# Recognition of a bacterial killer suppression protein by a nanobody

The surface that this nanobody covers on a bacterial killer suppression protein centres on an alanine-rich helix and the mostly looped stretch that follows it. Nonpolar side chains lie among arginines and acidic residues.

Target sequence: MKVTFKNVKLRKFCESKSSSKKLRARLADLIAAEFVQDLVYGKPHPLKGDRLGQFAVSLEGAERLVFEPSNAQIPYKEDGGIDWAKVTEVCIVFIGDYHD

Starting nanobody: EVQVVESGGGLVQPGGSLRLSCAASGFTVNSEDQPVAWYRQAPGNQHERVAIIWREGGTIYPDSVKGRFTISRDNAKNTGYLQMNSLKSEDTAVYYCARIKVNVGLFVSYDYWGQGTQVTVSS

The two are predicted to dock like this:
């Protein structure tokens, strides 16, 4: 997929030599996948509540890689939910533990 | 420098089989930990992914090849494979092996593939 970052800090974190092997593996999965639905590893799942419209994969421990669709036209299902089987472009918006 | 060489293509009759190989060299990171994908391109068409094997060993195939194609890899040899059975005329294409390196500093979708190997299915 086409993968972008919400801000420069997230991009620099992912590009750091100190980035974890698991973070690099999940980033490679995002790049290699054609659709978000292709993802298999890291318990890939859509988020709810305050992060509705976002999607997560697990990293080390409680850490998550969180992204959202960035297609010029976001694909929706008939029920109004995002059709993750048709999402081909994503923007990484958060990396870390999102438990407050 | 990363190099990818595809091989094993050829001319076969419908219903025949071929085994493609994807040799990679020059990785400074453990490349057996990265996804490996096979793509094909017929003249005038866009690339179509025909197989992917994930770092953890899971595989995905499109319906057009599911049950006929099998992707695998040998991590010790840094080599990927595509076994193609029950070949059809619509499988005629140049086949490319794609590898990914994330630590290069920019987003890169399949930076490393070779010149491809031609598969021709014709009676």
């Amino acid at each position: 997929m086409k993968v972008t970052f919400k801000n420069v800090k997230l991009r620099k974190f992912c590009e750091s030599k100190s980035s974890s092997k698991k973070l690099r593996a999940r980033l490679a999965d995002l790049i290699a996948a054609e659709f978000v639905q292709d993802l298999v590893y890291g318990k890939p799942h859509p988020l709810k509540g305050d992060r509705l419209g976002q999607f997560a994969v697990s990293l080390e421990g409680a850490e998550r890689l969180v992204f959202e669709p960035s297609n010029a036209q976001i694909p929706y299902k008939e029920d109004g939910g995002i059709d993750w089987a048709k999402v081909t472009e994503v923007c990484i918006v958060f990396i870390g533990d999102y438990h407050d | 420098e990363v190099q990818v060489v595809e091989s094993g293509g050829g001319l076969v009759q419908p219903g025949g089989s071929l085994r493609l190989s994807c040799a990679a060299s020059g990785f400074t990171v453990n490349s057996e930990d990265q996804p490996v994908a096979w793509y094909r391109q017929a003249p005038g068409n866009q690339h179509e992914r025909v197989a992917i094997i994930w770092r953890e060993g899971g595989t995905i195939y499109p319906d057009s090849v599911k049950g006929r194609f099998t992707i695998s890899r040998d991590n010790a040899k840094n080599t990927g494979y595509l076994q193609m059975n029950s070949l059809k005329s619509e499988d005629t294409a140049v086949y490319y092996c794609a590898r990914i390196k994330v630590n290069v500093g920019l987003f890169v979708s399949y930076d490393y593939w070779g010149q491809g190997t031609q598969v021709t299915v014709s009676s």

Both chains are numbered sequentially, without an antibody scheme. Initially, the binder's CDR1 and CDR3 loops meet the target helix between Leu27 and Ala32, while CDR2 reaches from that helix to target Tyr41. Each step mutates the parent, the best design so far. All structures and effects on binding are computational estimates that experiments would have to confirm.

## 1. P35F

P35F, in CDR1, is expected to help and is carried forward. Like proline, phenylalanine rests on target Ala28 and Ala32, whose small side chains plausibly leave room for a broad ring. The binder also shifts: its Glu56 gains a backbone hydrogen bond to target Tyr41 and its Val102 reaches target Ile31 and Ala32, while some other packing is lost. The benefit may therefore extend beyond the ring.

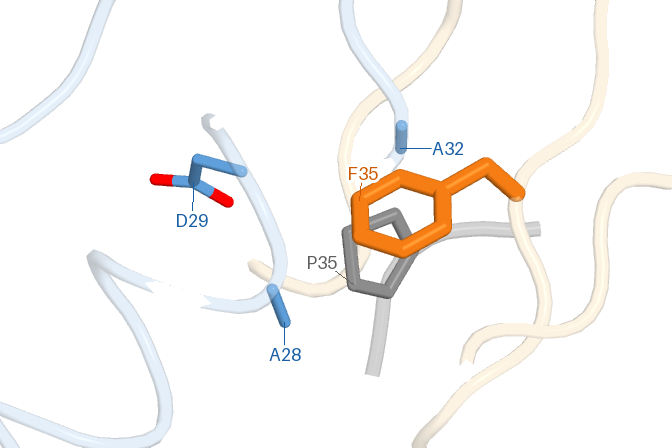
P35F with target Ala28, Asp29 and Ala32, showing the old side chain in gray, the new in orange and the target in blue. Only one of the repeated predictions is pictured each time, with dashes for its possible hydrogen bonds; the text follows the consensus of the predictions, so the two can differ.

## 2. E56D

With E56D in CDR2, predicted affinity falls sharply, and the parent stays. Glutamate forms a salt bridge with target Arg26 and lies against target Tyr41. Aspartate, one methylene shorter, may not reach as well, but the mutant cannot be placed reliably, so this is conjecture.

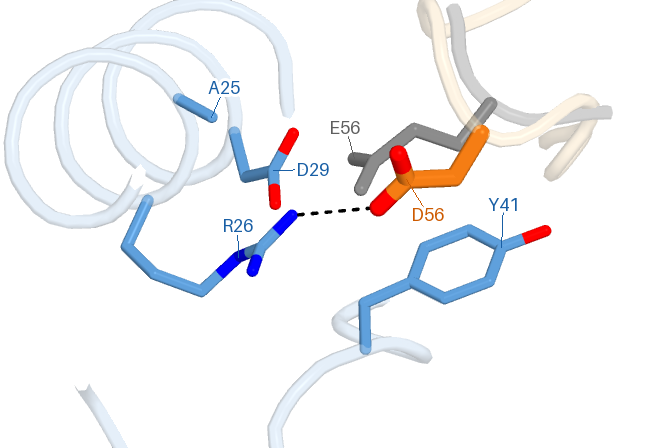
E56D with target Arg26, Asp29 and Tyr41.

## 3. W54F and V104L

W54F in CDR2 and V104L in CDR3 are together predicted to be helpful, and both are kept. The smaller ring at 54 retains target Asp29, Ala33, Asp38 and Val40, giving up Tyr41 in this model. Leucine meets target Arg24, Leu27 and Ala28, as valine does. Either may fit more snugly, but their contributions cannot be separated.

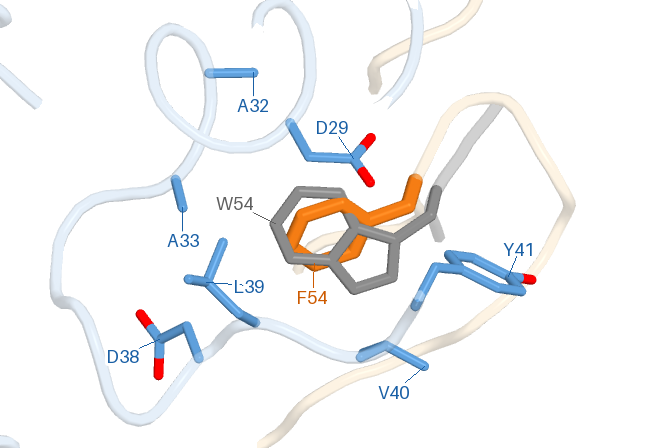
W54F with target Asp29, Ala33, Asp38, Val40 and Tyr41.

## 4. E56F and L104Y

Combining E56F with L104Y is expected to hurt badly, so neither is retained. Binder Phe56 still touches target Tyr41 but forfeits the salt bridge to Arg26. Binder Tyr104 gains a hydrogen bond to the backbone of target Arg24 and loses Leu27. The missing charge pair is a plausible cause, consistent with step 2, although tyrosine may share the blame.

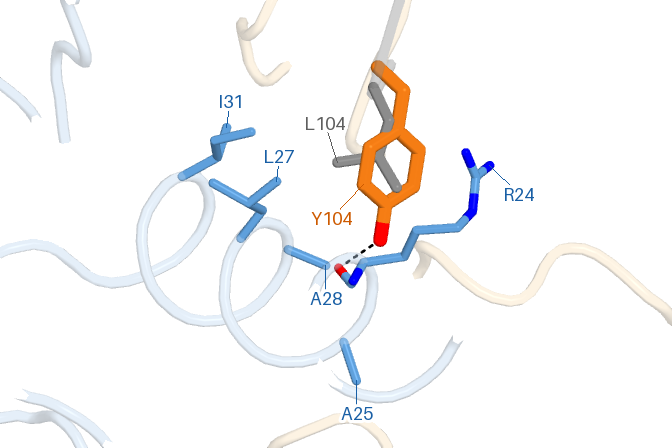
L104Y with target Arg24, Leu27 and Ala28.

## 5. I60T and G105E

I60T in CDR2 and G105E in CDR3 raise predicted affinity, giving a new parent. Isoleucine lies against target Asp38 and Val40; threonine releases Val40 but adds a hydrogen bond to the Asp38 backbone. Binder position 105 only grazes target Arg11 and Glu15, before and after. Elsewhere, target Glu34 trades a salt bridge with binder Arg49 for a hydrogen bond with binder Tyr39. Threonine's hydroxyl offers the most direct explanation, though it is not tested alone.

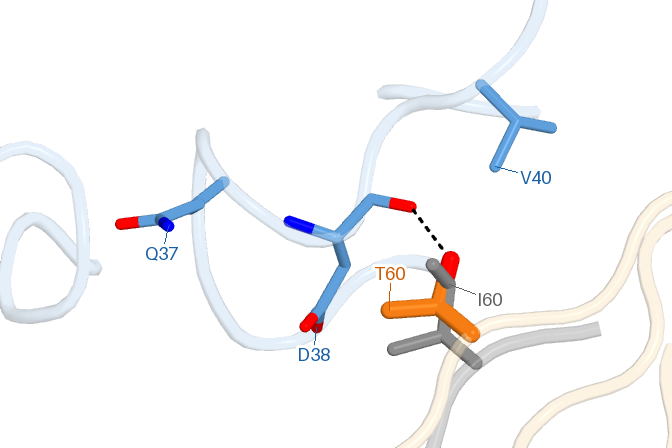
I60T with target Gln37, Asp38 and Val40.

## 6. T59I and V102W

T59I in CDR2 with V102W in CDR3 is predicted to be very harmful and is discarded. Either residue at 59 merely brushes target Val40. Tryptophan keeps target Ala28 and Ile31 but loses Ala32, and binder Phe35, Tyr39 and Phe54 also shed contacts. Its bulk may push the binder out of its close fit.

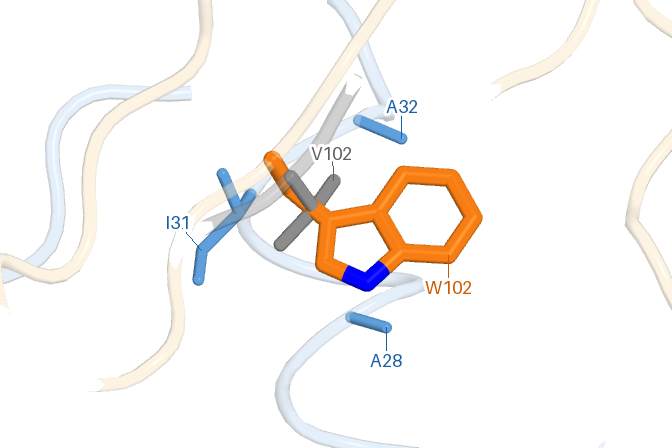
V102W with target Ala28, Ile31 and Ala32.

## 7. S109K

S109K, in CDR3, leaves predicted affinity about level and is not adopted. The longer lysine settles against target Ile31, which serine scarcely reaches, but the added contact brings no evident advantage.

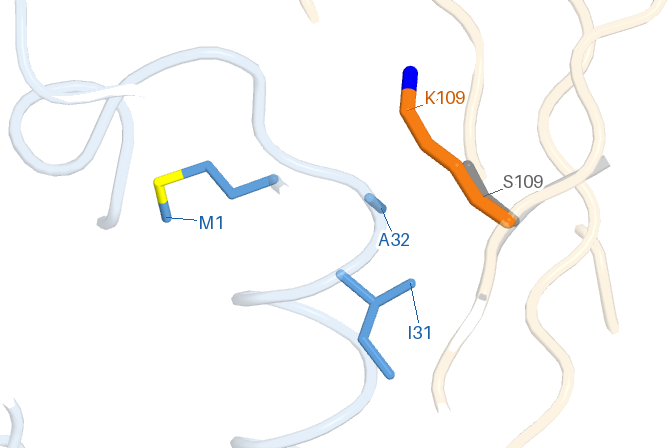
S109K with target Met1, Ile31 and Ala32.

## 8. V108T

The CDR3 mutation V108T is expected neither to help nor to hurt, so the parent stands. These similarly shaped residues both skim target Ile31. Binder Tyr39 loses its hydrogen bond to target Glu34, which binder Arg49 now touches, suggesting that the bond is dispensable.

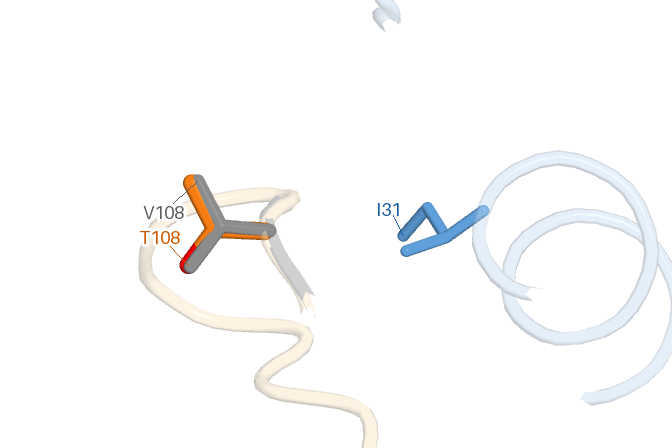
V108T with target Ile31.

## 9. S31A and V108T

Pairing S31A in CDR1 with V108T is predicted to be harmless but no better, and neither is kept. Binder position 31 has no lasting target contact in either form. Threonine again skims target Ile31, and the binder's Tyr39 again loses its hydrogen bond.

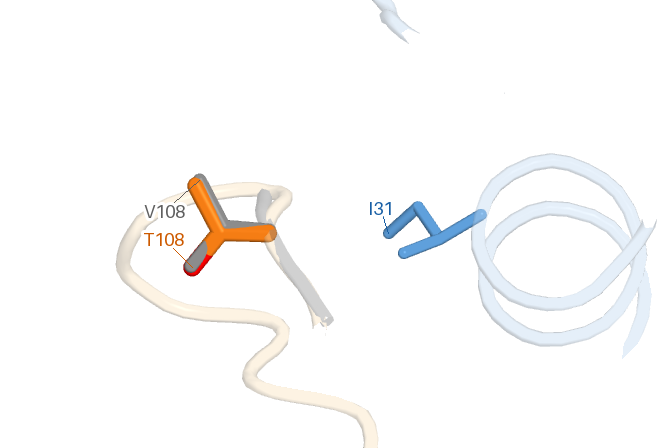
V108T beside target Ile31.

## 10. R55K and F107R

With R55K in CDR2 and F107R in CDR3, predicted affinity falls, and the pair is dropped. Lysine loses arginine's contact with target Ala25. The parent's Phe107 nestles among target Phe5, Arg11, Cys14, Glu15 and Ile31. Arginine there keeps Phe5, forms a salt bridge with Glu15 and hydrogen-bonds to the backbone of target Val3, but brings its positive charge near Arg11. Lost packing at either position, along with repulsion, may outweigh the new polar bonds.

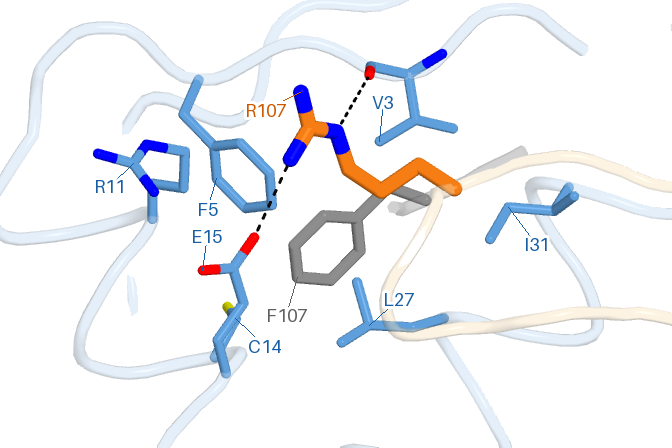
F107R with target Val3, Phe5, Arg11, Cys14, Glu15 and Ile31.

## 11. F35G and G58A

F35G in CDR1 with G58A in CDR2 is expected to hurt greatly, and the parent is unchanged. Glycine at 35 abandons the ring's contacts with target Ala28, Asp29 and Ala32, and binder Phe54 loses target Asp38 and Leu39. Alanine at 58 preserves the backbone hydrogen bond to target Tyr41 and adds packing against Val40 and Tyr41. Given step 1, removing the ring is the likelier cause.

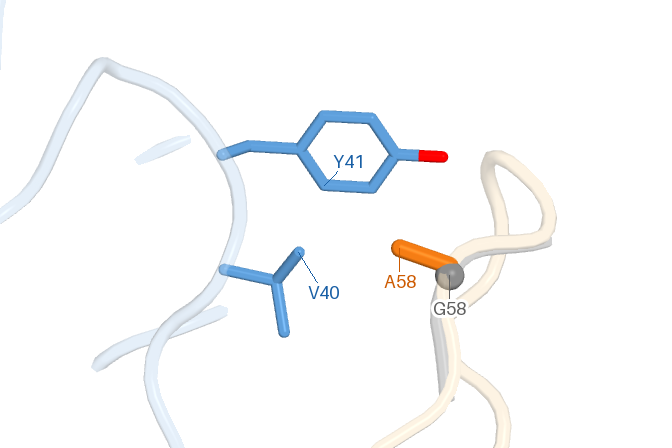
G58A with target Val40 and Tyr41.

## 12. S31A and D33N

The CDR1 mutations S31A and D33N make little predicted difference and are set aside. Binder position 31 stays clear of the target, and asparagine only grazes target Ala28. Binder Arg49 exchanges its salt bridge with target Asp38 for a hydrogen bond to the Ala32 backbone, perhaps an even trade.

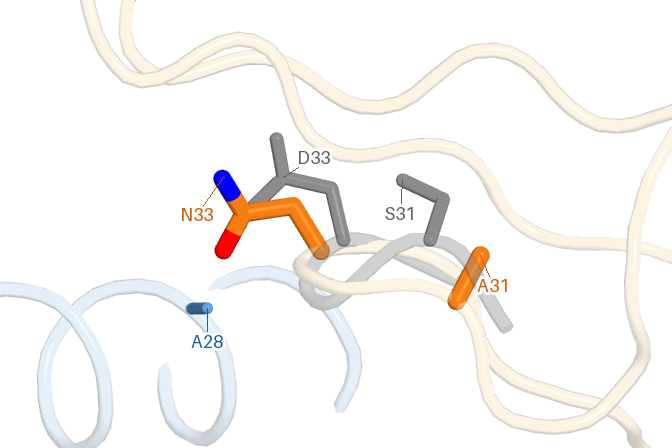
D33N and S31A with target Ala28.

## 13. E105A

Predicted affinity holds steady with E105A, and the parent keeps glutamate. Faint contact with target Arg11 and Glu15 becomes faint contact with Glu15 alone. The charge appears unnecessary, which lends indirect support to threonine's role in step 5.

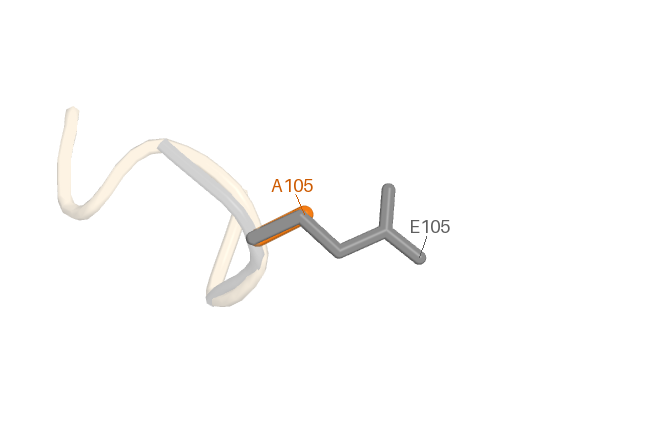
E105A, with no target residue near enough to draw.

## 14. N30S and S109K

N30S in CDR1 plus S109K is predicted to be neutral and is not carried forward. Neither residue at binder position 30 engages the target steadily, and lysine again meets target Ile31 without apparent benefit.

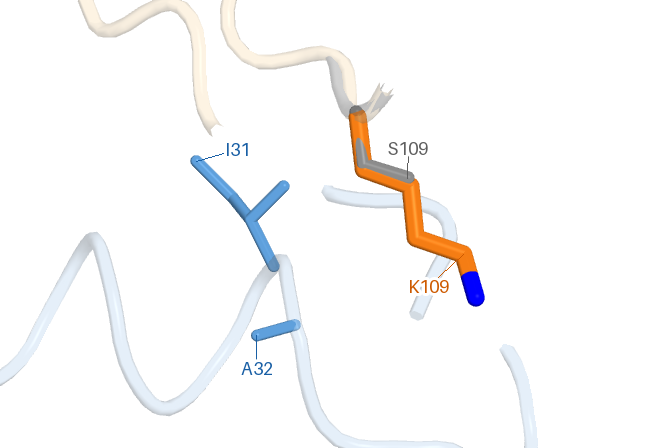
S109K with target Ile31 and Ala32.

## 15. D33N

Alone, D33N has no appreciable predicted effect, so aspartate stays. Neither side chain holds a stable target contact here, which probably explains why removing the charge matters little.

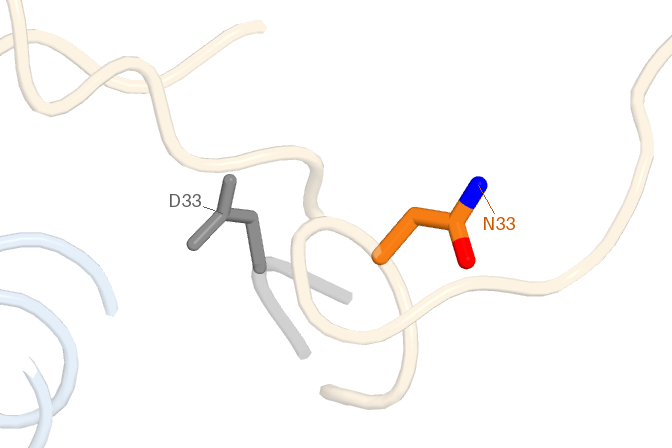
D33N, with the old binder laid onto the new pose and no target residue near enough to draw.

## 16. V102L and N103L

V102L and N103L, neighbours in CDR3, are predicted to be harmful together and are rejected. Leucine at 102 loses target Ala32, while leucine at 103 loses asparagine's light touch on target Ile31. Binder Phe35, Tyr39 and Phe54 shed the same contacts as in step 6. This suggests limited room at 102, although neither larger residue is tested alone.

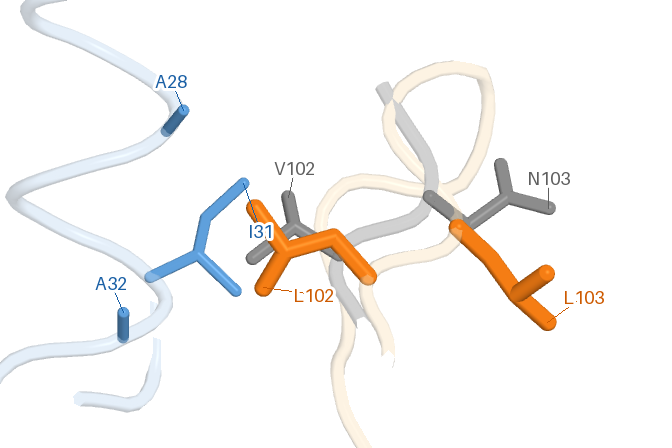
V102L and N103L with target Ala28, Ile31 and Ala32.

## 17. Y110T

Y110T, in CDR3, is expected to leave binding much as it is, and the parent remains. Neither the aromatic ring nor the smaller threonine makes a persistent target contact.

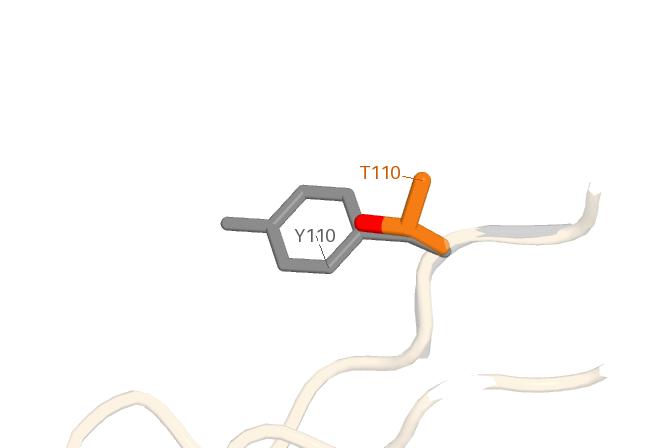
Y110T, with no target residue near enough to draw.

## What the target wants

The best design comes from step 5 and carries P35F, W54F, I60T, V104L and G105E. It is predicted to bind far better than the starting nanobody, and its interface is modelled with confidence.

Final sequence: EVQVVESGGGLVQPGGSLRLSCAASGFTVNSEDQFVAWYRQAPGNQHERVAIIFREGGTTYPDSVKGRFTISRDNAKNTGYLQMNSLKSEDTAVYYCARIKVNLELFVSYDYWGQGTQVTVSS

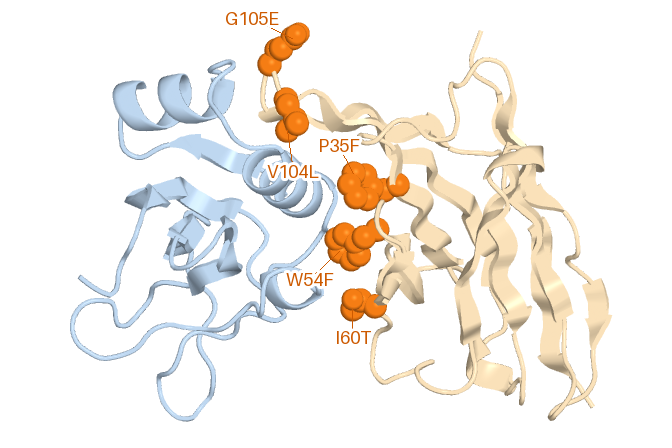
The final complex, with the target pale blue, the binder pale orange and side chains that differ from the start as orange spheres.

The predictions favor a closely fitted nonpolar cover over target Leu27, Ala28, Ile31 and Ala32. The binder supplies it with phenylalanine at 35, isoleucine at 100, a compact valine at 102 and leucine at 104, while its Phe107 extends the cover toward target Phe5 and Cys14.

In CDR2, they favor phenylalanine at 54 accompanied by well-placed polar groups: glutamate at 56 for target Arg26, the backbone at 56 and 58 for target Tyr41, and threonine at 60 for the backbone of target Asp38. Binder positions 30, 31, 33, 105 and 108 to 110 appear tolerant of the changes tried.

The models argue against shortening the binder's Glu56, though that mutant's pose is uncertain. On the evidence of paired mutations, they also disfavor removing its charge, stripping the ring from 35, enlarging 102, and placing tyrosine at 104 or arginine at 107.